The starting design is a 113-residue nanobody that sits against a patch of helices and loops on its target, an ASCH domain-containing protein from Bacteroidota.

Target: MKALSIKQPWASLIAYGIKDIENRTWKTKFRGRIYIHASGKPSFNNLTLGLSNDQIDYVFLKTEFPLLTKDIFYSKSAIIGEVDIVDCMINHPSIWAEKTETSAGYPIKHIIYNWVLANAVIYDEPILNVKGKLSLWEYETVL

Starting design: QVQLVESGGGLVQPGRSLRLSCAASGYSLSHFPMAWYRQAPGKQRELVASIGVSGTTKYADSVKGRFTISRDNGKNTVYLQMNSLKPEDTAVYYCNVLFLDYWGQGTQVTVSS

Folding the sequences together gives this model.
């Protein structure tokens, strides 16, 4: 089954069903189930989660007590769950969707594709010690 | 460099009230959910109350209806109003920036006859 390597906190936010978009600079025609792989390096530190205020508040509202700790973001180099890729578009209305500027006047634009996700599942027992790869990559499990 | 300083702890009789304050310096708290934790002797630290960026609050079942968390972003301060205090509330109380590893030094609350 295909896997996608994602930095924390975004990998866990997807696996918990909180984040419904994965933002990439490349589009995909793939539709179907993937493993969520938490990469070895997080994108956050002791000063920031790398989220906007609206996103932080959304996470707070969606996270049940007592899961309001950083511990939910500590999984790394692991397959932590599964999710469906159901669409790929630009300028999705989700608070998780990074926007592509669509103004007249300039020939060069930075396109950000919003991979639309659904039916996320987090594992009780993550598959540990898994090295990530670029893009969508094949992971073979004994399960 | 973020510093969180708790104050307002003390010794009180059961049924009394205390108000804890958590003042921050070196960083604005207005962009973060905030929490109060407590740790009784020989026990693990537990989450007591939390407040979101927009002011939504959450409470542990053991304190719901008795404790109120609030924030004043103009003073860069978070509060915990503790009413109807019980001996079980005896602990060191800590302020924390949720989802980040910033902690105060704690303030002692002791509820005893």
């Amino acid at each position: 089954m295909k896997a996608l390597s994602i930095k924390q906190p975004w990998a866990s936010l997807i696996a918990y069903g909180i984040k419904d978009i994965e933002n990439r600079t490349w589009k995909t025609k793939f539709r179907g189930r993937i493993y969520i792989h938490a990469s070895g390096k997080p994108s956050f530190n002791n000063l920031t989660l790398g989220l906007s205020n609206d996103q932080i508040d959304y996470v707070f509202l969606k996270t049940e007590f007592p899961l309001l700790t950083k511990d939910i973001f500590y999984s790394k180099s692991a397959i932590i769950g599964e999710v469906d890729i159901v669409d790929c578009m630009i300028n999705h209305p989700s608070i998780w969707a990074e926007k592509t500027e669509t103004s007249a006047g300039y020939p060069i634009k930075h396109i950000i594709y919003n991979w639309v996700l659904a039916n996320a599942v987090i594992y009780d027992e993550p598959i540990l010690n898994v090295k990530g790869k670029l893009s969508l990559w094949e992971y073979e499990t004994v399960l | 460099q973020v510093q969180l300083v708790e104050s307002g702890g003390g010794l009180v009789q059961p049924g009394r009230s205390l108000r804890l304050s958590c003042a921050a310096s070196g960083y604005s708290l207005s962009h973060f959910p905030m929490a109060w934790y407590r740790q009784a002797p020989g026990k693990q630290r537990e989450l007591v109350a939390s407040i979101g960026v927009s002011g939504t609050t959450k409470y542990a079942d053991s304190v719901k209806g008795r404790f109120t968390i609030s924030r004043d972003n103009g003073k860069n301060t978070v509060y915990l109003q503790m009413n109807s205090l019980k001996p079980e509330d005896t602990a060191v109380y800590y302020c924390n920036v949720l989802f980040l590893d910033y902690w105060g030094q704690g303030t002692q609350v002791t509820v005893s006859s």

Binder P33, S50, T56, K58 and L98 gather around target F60. In CDR2, V53 and S54 hydrogen-bond to target D57, while in CDR3, F99 rests against hydrophobic side chains. All structures and outcomes here come from computation, not experiment. Residues belong to the binder unless marked as the target's, and each round is compared with the template, the best design so far.

Round 1 makes L100N and Y102I. L100 lies against target T48 and L49, and Y102 contacts target N46 and L47, hydrogen-bonding to the former's backbone. Taken together, the changes appear binding-neutral in the prediction, so the template stays. N100 only grazes the loop and I102 loses the hydrogen bond, but K58 gains one to the backbone of target L61, which may compensate.

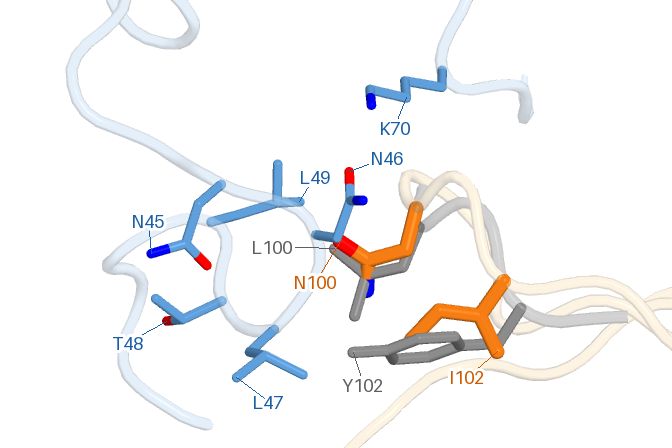
L100N and Y102I beside target N46, T48 and L49, with old side chains gray, new ones orange and target residues blue. In every panel, a dashed line is a polar contact in that particular model; the discussion ignores those that don't recur across predictions.

Round 2 pairs P33R with L100F. P33 in CDR1 touches target I56 and F60, and L100 touches target T48 and L49. For this variant, predicted affinity falls sharply. No reliable pose emerges, though a long, charged arginine plausibly suits this hydrophobic spot poorly.

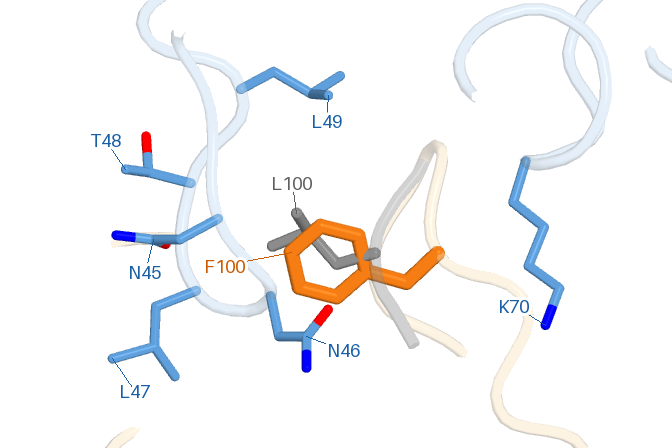
L100F near target T48 and L49.

Round 3 tries G52R and L100P. G52 in CDR2 skims target D57 and F60, while L100 meets target T48 and L49. With these changes, modelled binding comes out far weaker than the template's. The binder cannot be placed with confidence; arginine may crowd the helix, or proline may distort CDR3.

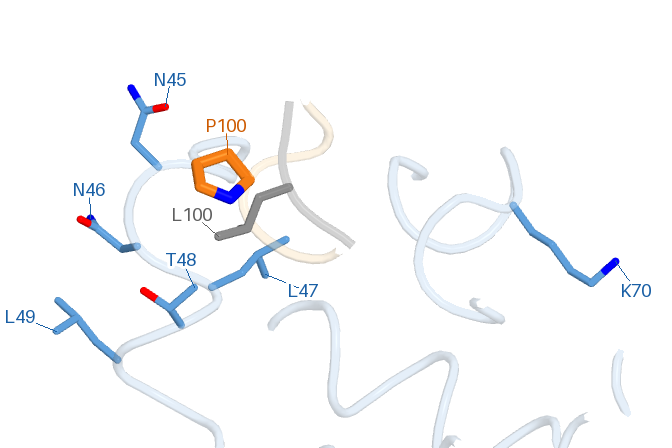
L100P near target T48 and L49.

Round 4 makes P33A and T56A. P33 contacts target I56 and F60, and T56 contacts target F60 and L61. The predicted call is better, and both changes enter the template. A33 makes only faint contact, and A56 keeps target F60. F32, V53 and L100 pick up target L47, I56 and F44 respectively, while Y102 lets go of the loop. Smaller side chains may allow the binder to settle differently.

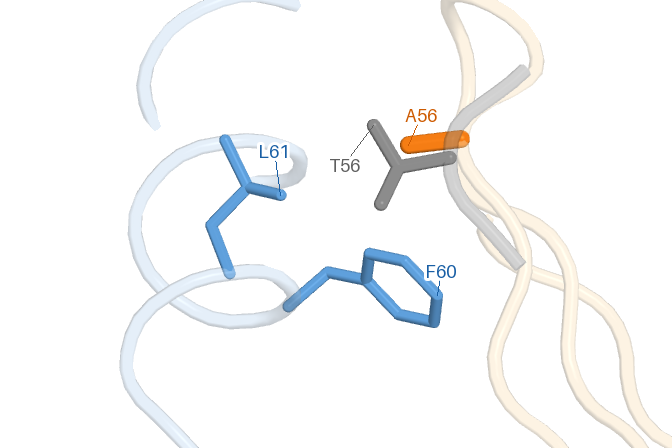
T56A beside target F60 and L61.

Round 5 combines V53K and F99Y. V53 touches target N53 and I56 and hydrogen-bonds through its backbone to target D57; F99 lies among target L49, V59, L68 and F73. As a pair, the changes appear to strongly disfavor modelled binding. Y99 keeps the same neighbors, but K53 loses target I56, S54 loses its backbone bond to target D57, and CDR1 packing thins. Either the lysine charge or the tyrosine hydroxyl may be costly against hydrophobic surface.

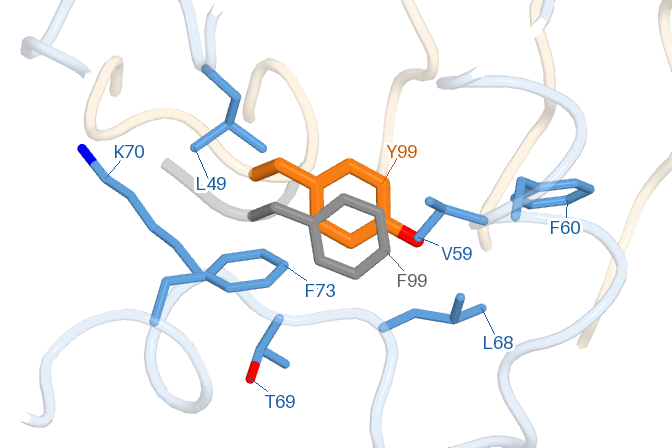
F99Y among target L49, V59, L68 and F73.

Round 6 makes K58M and F99H. K58 hydrogen-bonds to the backbone of target F60, L61 and T63 and lies along target F60 and F65; F99 contacts target L49, V59, L68 and F73. Predicted affinity drops far below the template's, leaving no dependable pose. Methionine cannot donate lysine's hydrogen bonds, and histidine is smaller and more polar than phenylalanine, so either could be responsible.

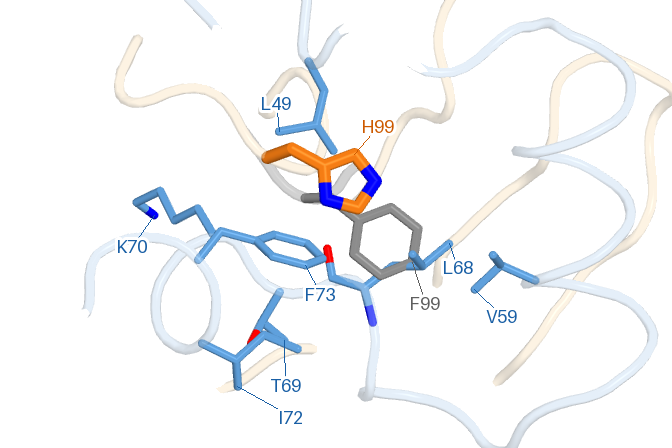
F99H among target L49, V59, L68 and F73.

Round 7 couples G52N with K58M. G52 brushes target D57 and F60, and K58 bonds to the nearby target backbone. Computed binding comes out much weaker. The pose is uncertain, but crowding at 52 and lost hydrogen bonds at 58 are both plausible.

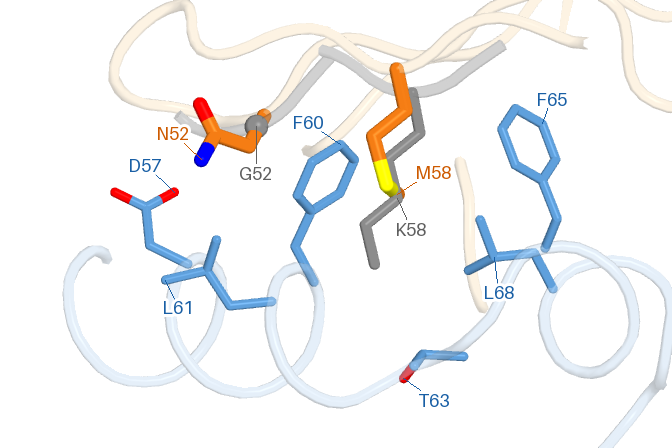
G52N and K58M near target D57, F60, T63 and F65.

Round 8 tries I51D and G52L. Both old residues lightly touch target F60, and G52 also grazes target D57. The predicted call is far worse. No convincing pose is found; aspartate may unsettle a position that usually faces the nanobody core, and leucine may not fit.

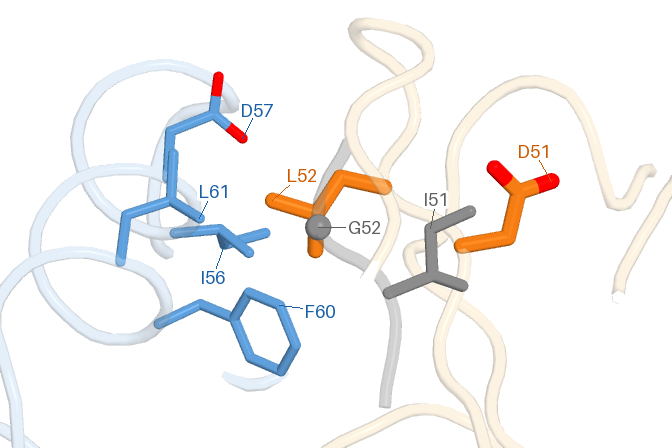
I51D and G52L beside target D57 and F60.

Round 9 makes T57L and L98F. T57 skims target F60, while L98 rests on target F60 and L68. Together they appear to strongly disfavor predicted binding. L57 stays peripheral and F98 adds target F65. Y102 regains its bond to target N46, but H31, F32 and A60 lose packing, suggesting that the larger ring may shift the binder.

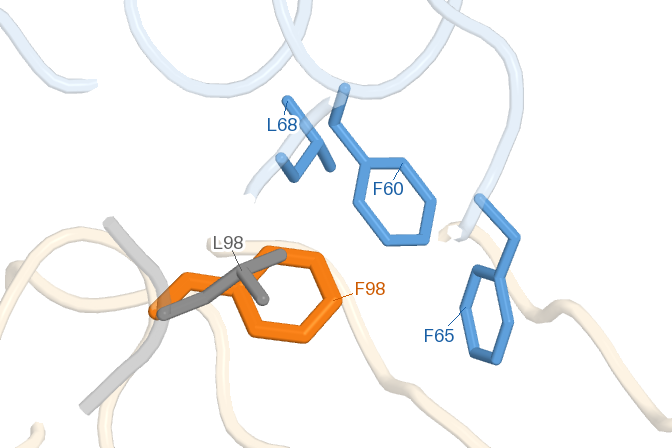
L98F against target F60, F65 and L68.

Round 10 pairs I51F with Y59W, at CDR2 positions that just reach target F60 and F65 respectively. For this variant, expected affinity falls. The new rings remain marginal, and S50 loses target F60, perhaps because the added bulk nudges CDR2.

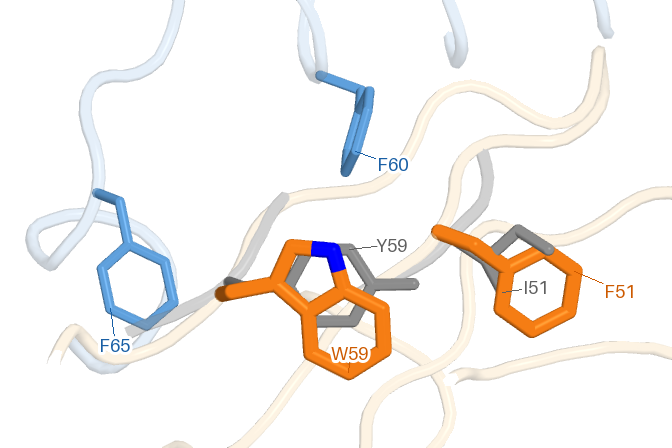
I51F and Y59W near target F60 and F65.

Round 11 makes G52I and K58I. G52 grazes target D57 and F60; K58 bonds to the target backbone and lies along target F60 and F65. With both isoleucines, modelled binding comes out far weaker. There is no trustworthy pose, and bulk at 52 or the missing amine at 58 could again explain it.

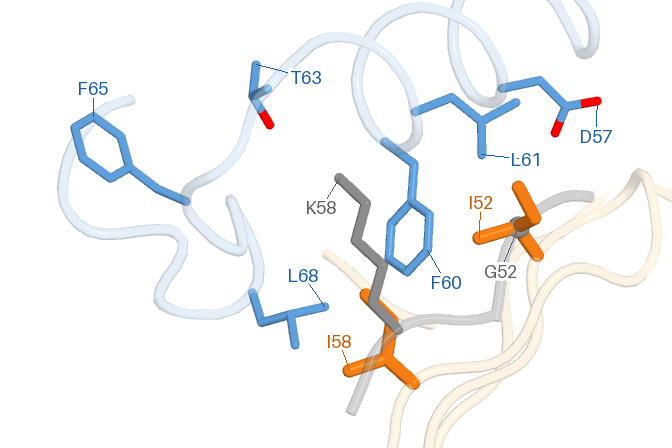
G52I and K58I near target D57, F60, T63 and F65.

Round 12 tries G52A and V53I. G52 skims target D57 and F60, and V53 touches target N53 and I56. The predicted call is better, and both changes join the template. A52 now presses on target F60, while I53 keeps valine's contacts, including the backbone bond to target D57. Y37 and Y102 gain target T69 and N46 respectively, as H31 and A56 lose packing. A methyl at 52 may fill a gap too tight for larger groups, although its effect cannot be separated from that of I53.

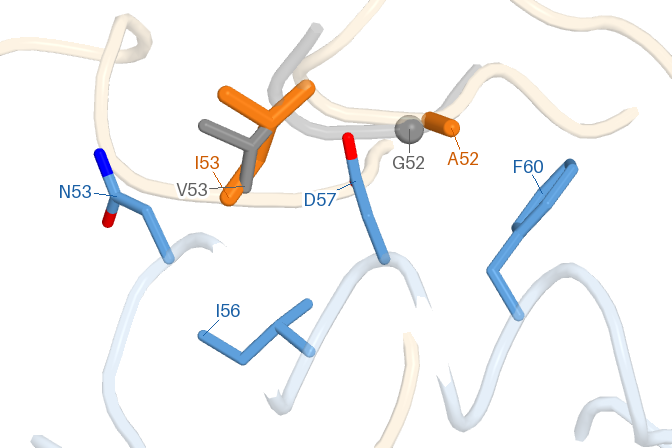
G52A and V53I beside target N53, I56, D57 and F60.

Round 13 makes S54K and Y102H. S54 hydrogen-bonds to target D57 through both backbone and side chain, and Y102 touches target N46. Taken together, the changes appear to favor predicted binding, and both are carried forward. K54 keeps the backbone bond and trades the other for a salt bridge with target D54. H102 scarcely reaches target N46, and L100 gains target L47. The charge pairing is a likely contributor, though it is not tested alone.

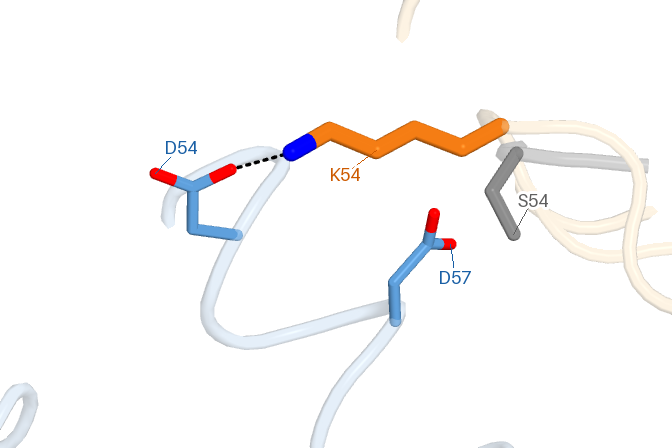
S54K beside target D54 and D57.

Round 14 combines I51Y and L100P. I51 brushes target F60, and L100 runs along target N46 through L49. Predicted affinity falls steeply relative to the template. The pose is unresolved; proline may bend CDR3 away from the loop, or tyrosine may disturb CDR2.

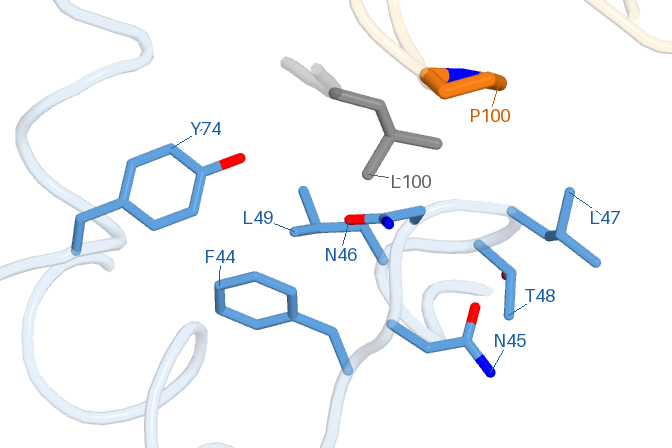
L100P along target N46, L47, T48 and L49.

Round 15 makes F32L and K58S. F32 touches target L47; K58 bonds to the backbone of target F60 and T63 and contacts target F60, F65 and L68. Computed binding comes out much weaker, with no reliable pose. Serine is probably too short to replace lysine, though F32L may also contribute.

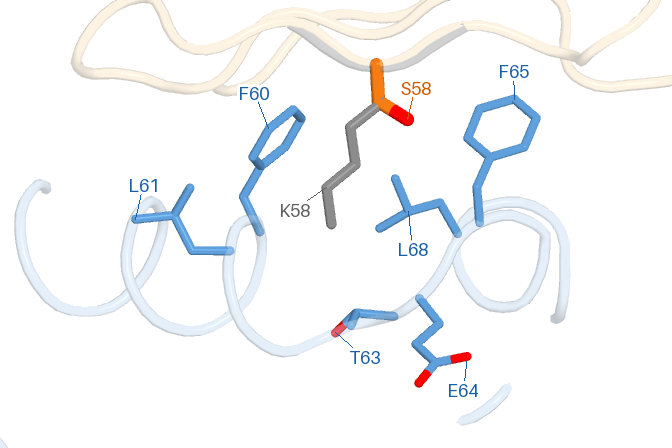
K58S near target F60, T63, F65 and L68, with the variant laid onto the template's pose.

The best design is the template from round 13, carrying P33A, G52A, V53I, S54K, T56A and Y102H. It is predicted to bind far better than the start, and its interface is modelled with confidence.

Final design: QVQLVESGGGLVQPGRSLRLSCAASGYSLSHFAMAWYRQAPGKQRELVASIAIKGATKYADSVKGRFTISRDNGKNTVYLQMNSLKPEDTAVYYCNVLFLDHWGQGTQVTVSS

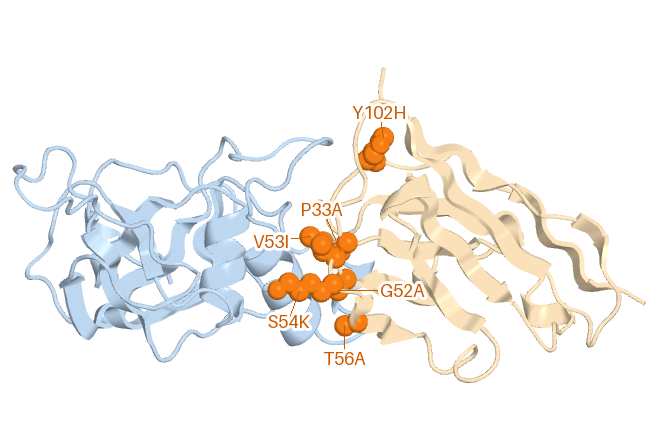
The final complex, with the target pale blue, the binder pale orange and side chains that differ from the start as orange spheres.

Against this target, the predictions favor a snug, largely hydrophobic center: S50, A52 and L98 on target F60, framework L47 and A60 on target F65, and F99 among target L49, V59, L68 and F73. Around it, they favor a hydrophobic residue at 53 against target I56, backbone hydrogen bonds from 53 and 54 to target D57, lysine at 54 facing target D54, and lysine at 58 reaching the target backbone. Alanines at 33 and 56 do well together. F32 and L100 cover the loop around target L47, although 100 and 102 tolerate some variation.

The predictions disfavor variants with anything tried at 52 that is larger than alanine, replacements of I51 or K58, arginine at 33, lysine at 53, phenylalanine at 98, polar rings at 99 or proline at 100. Every change is tested in a pair, so each of these single-position preferences remains an inference.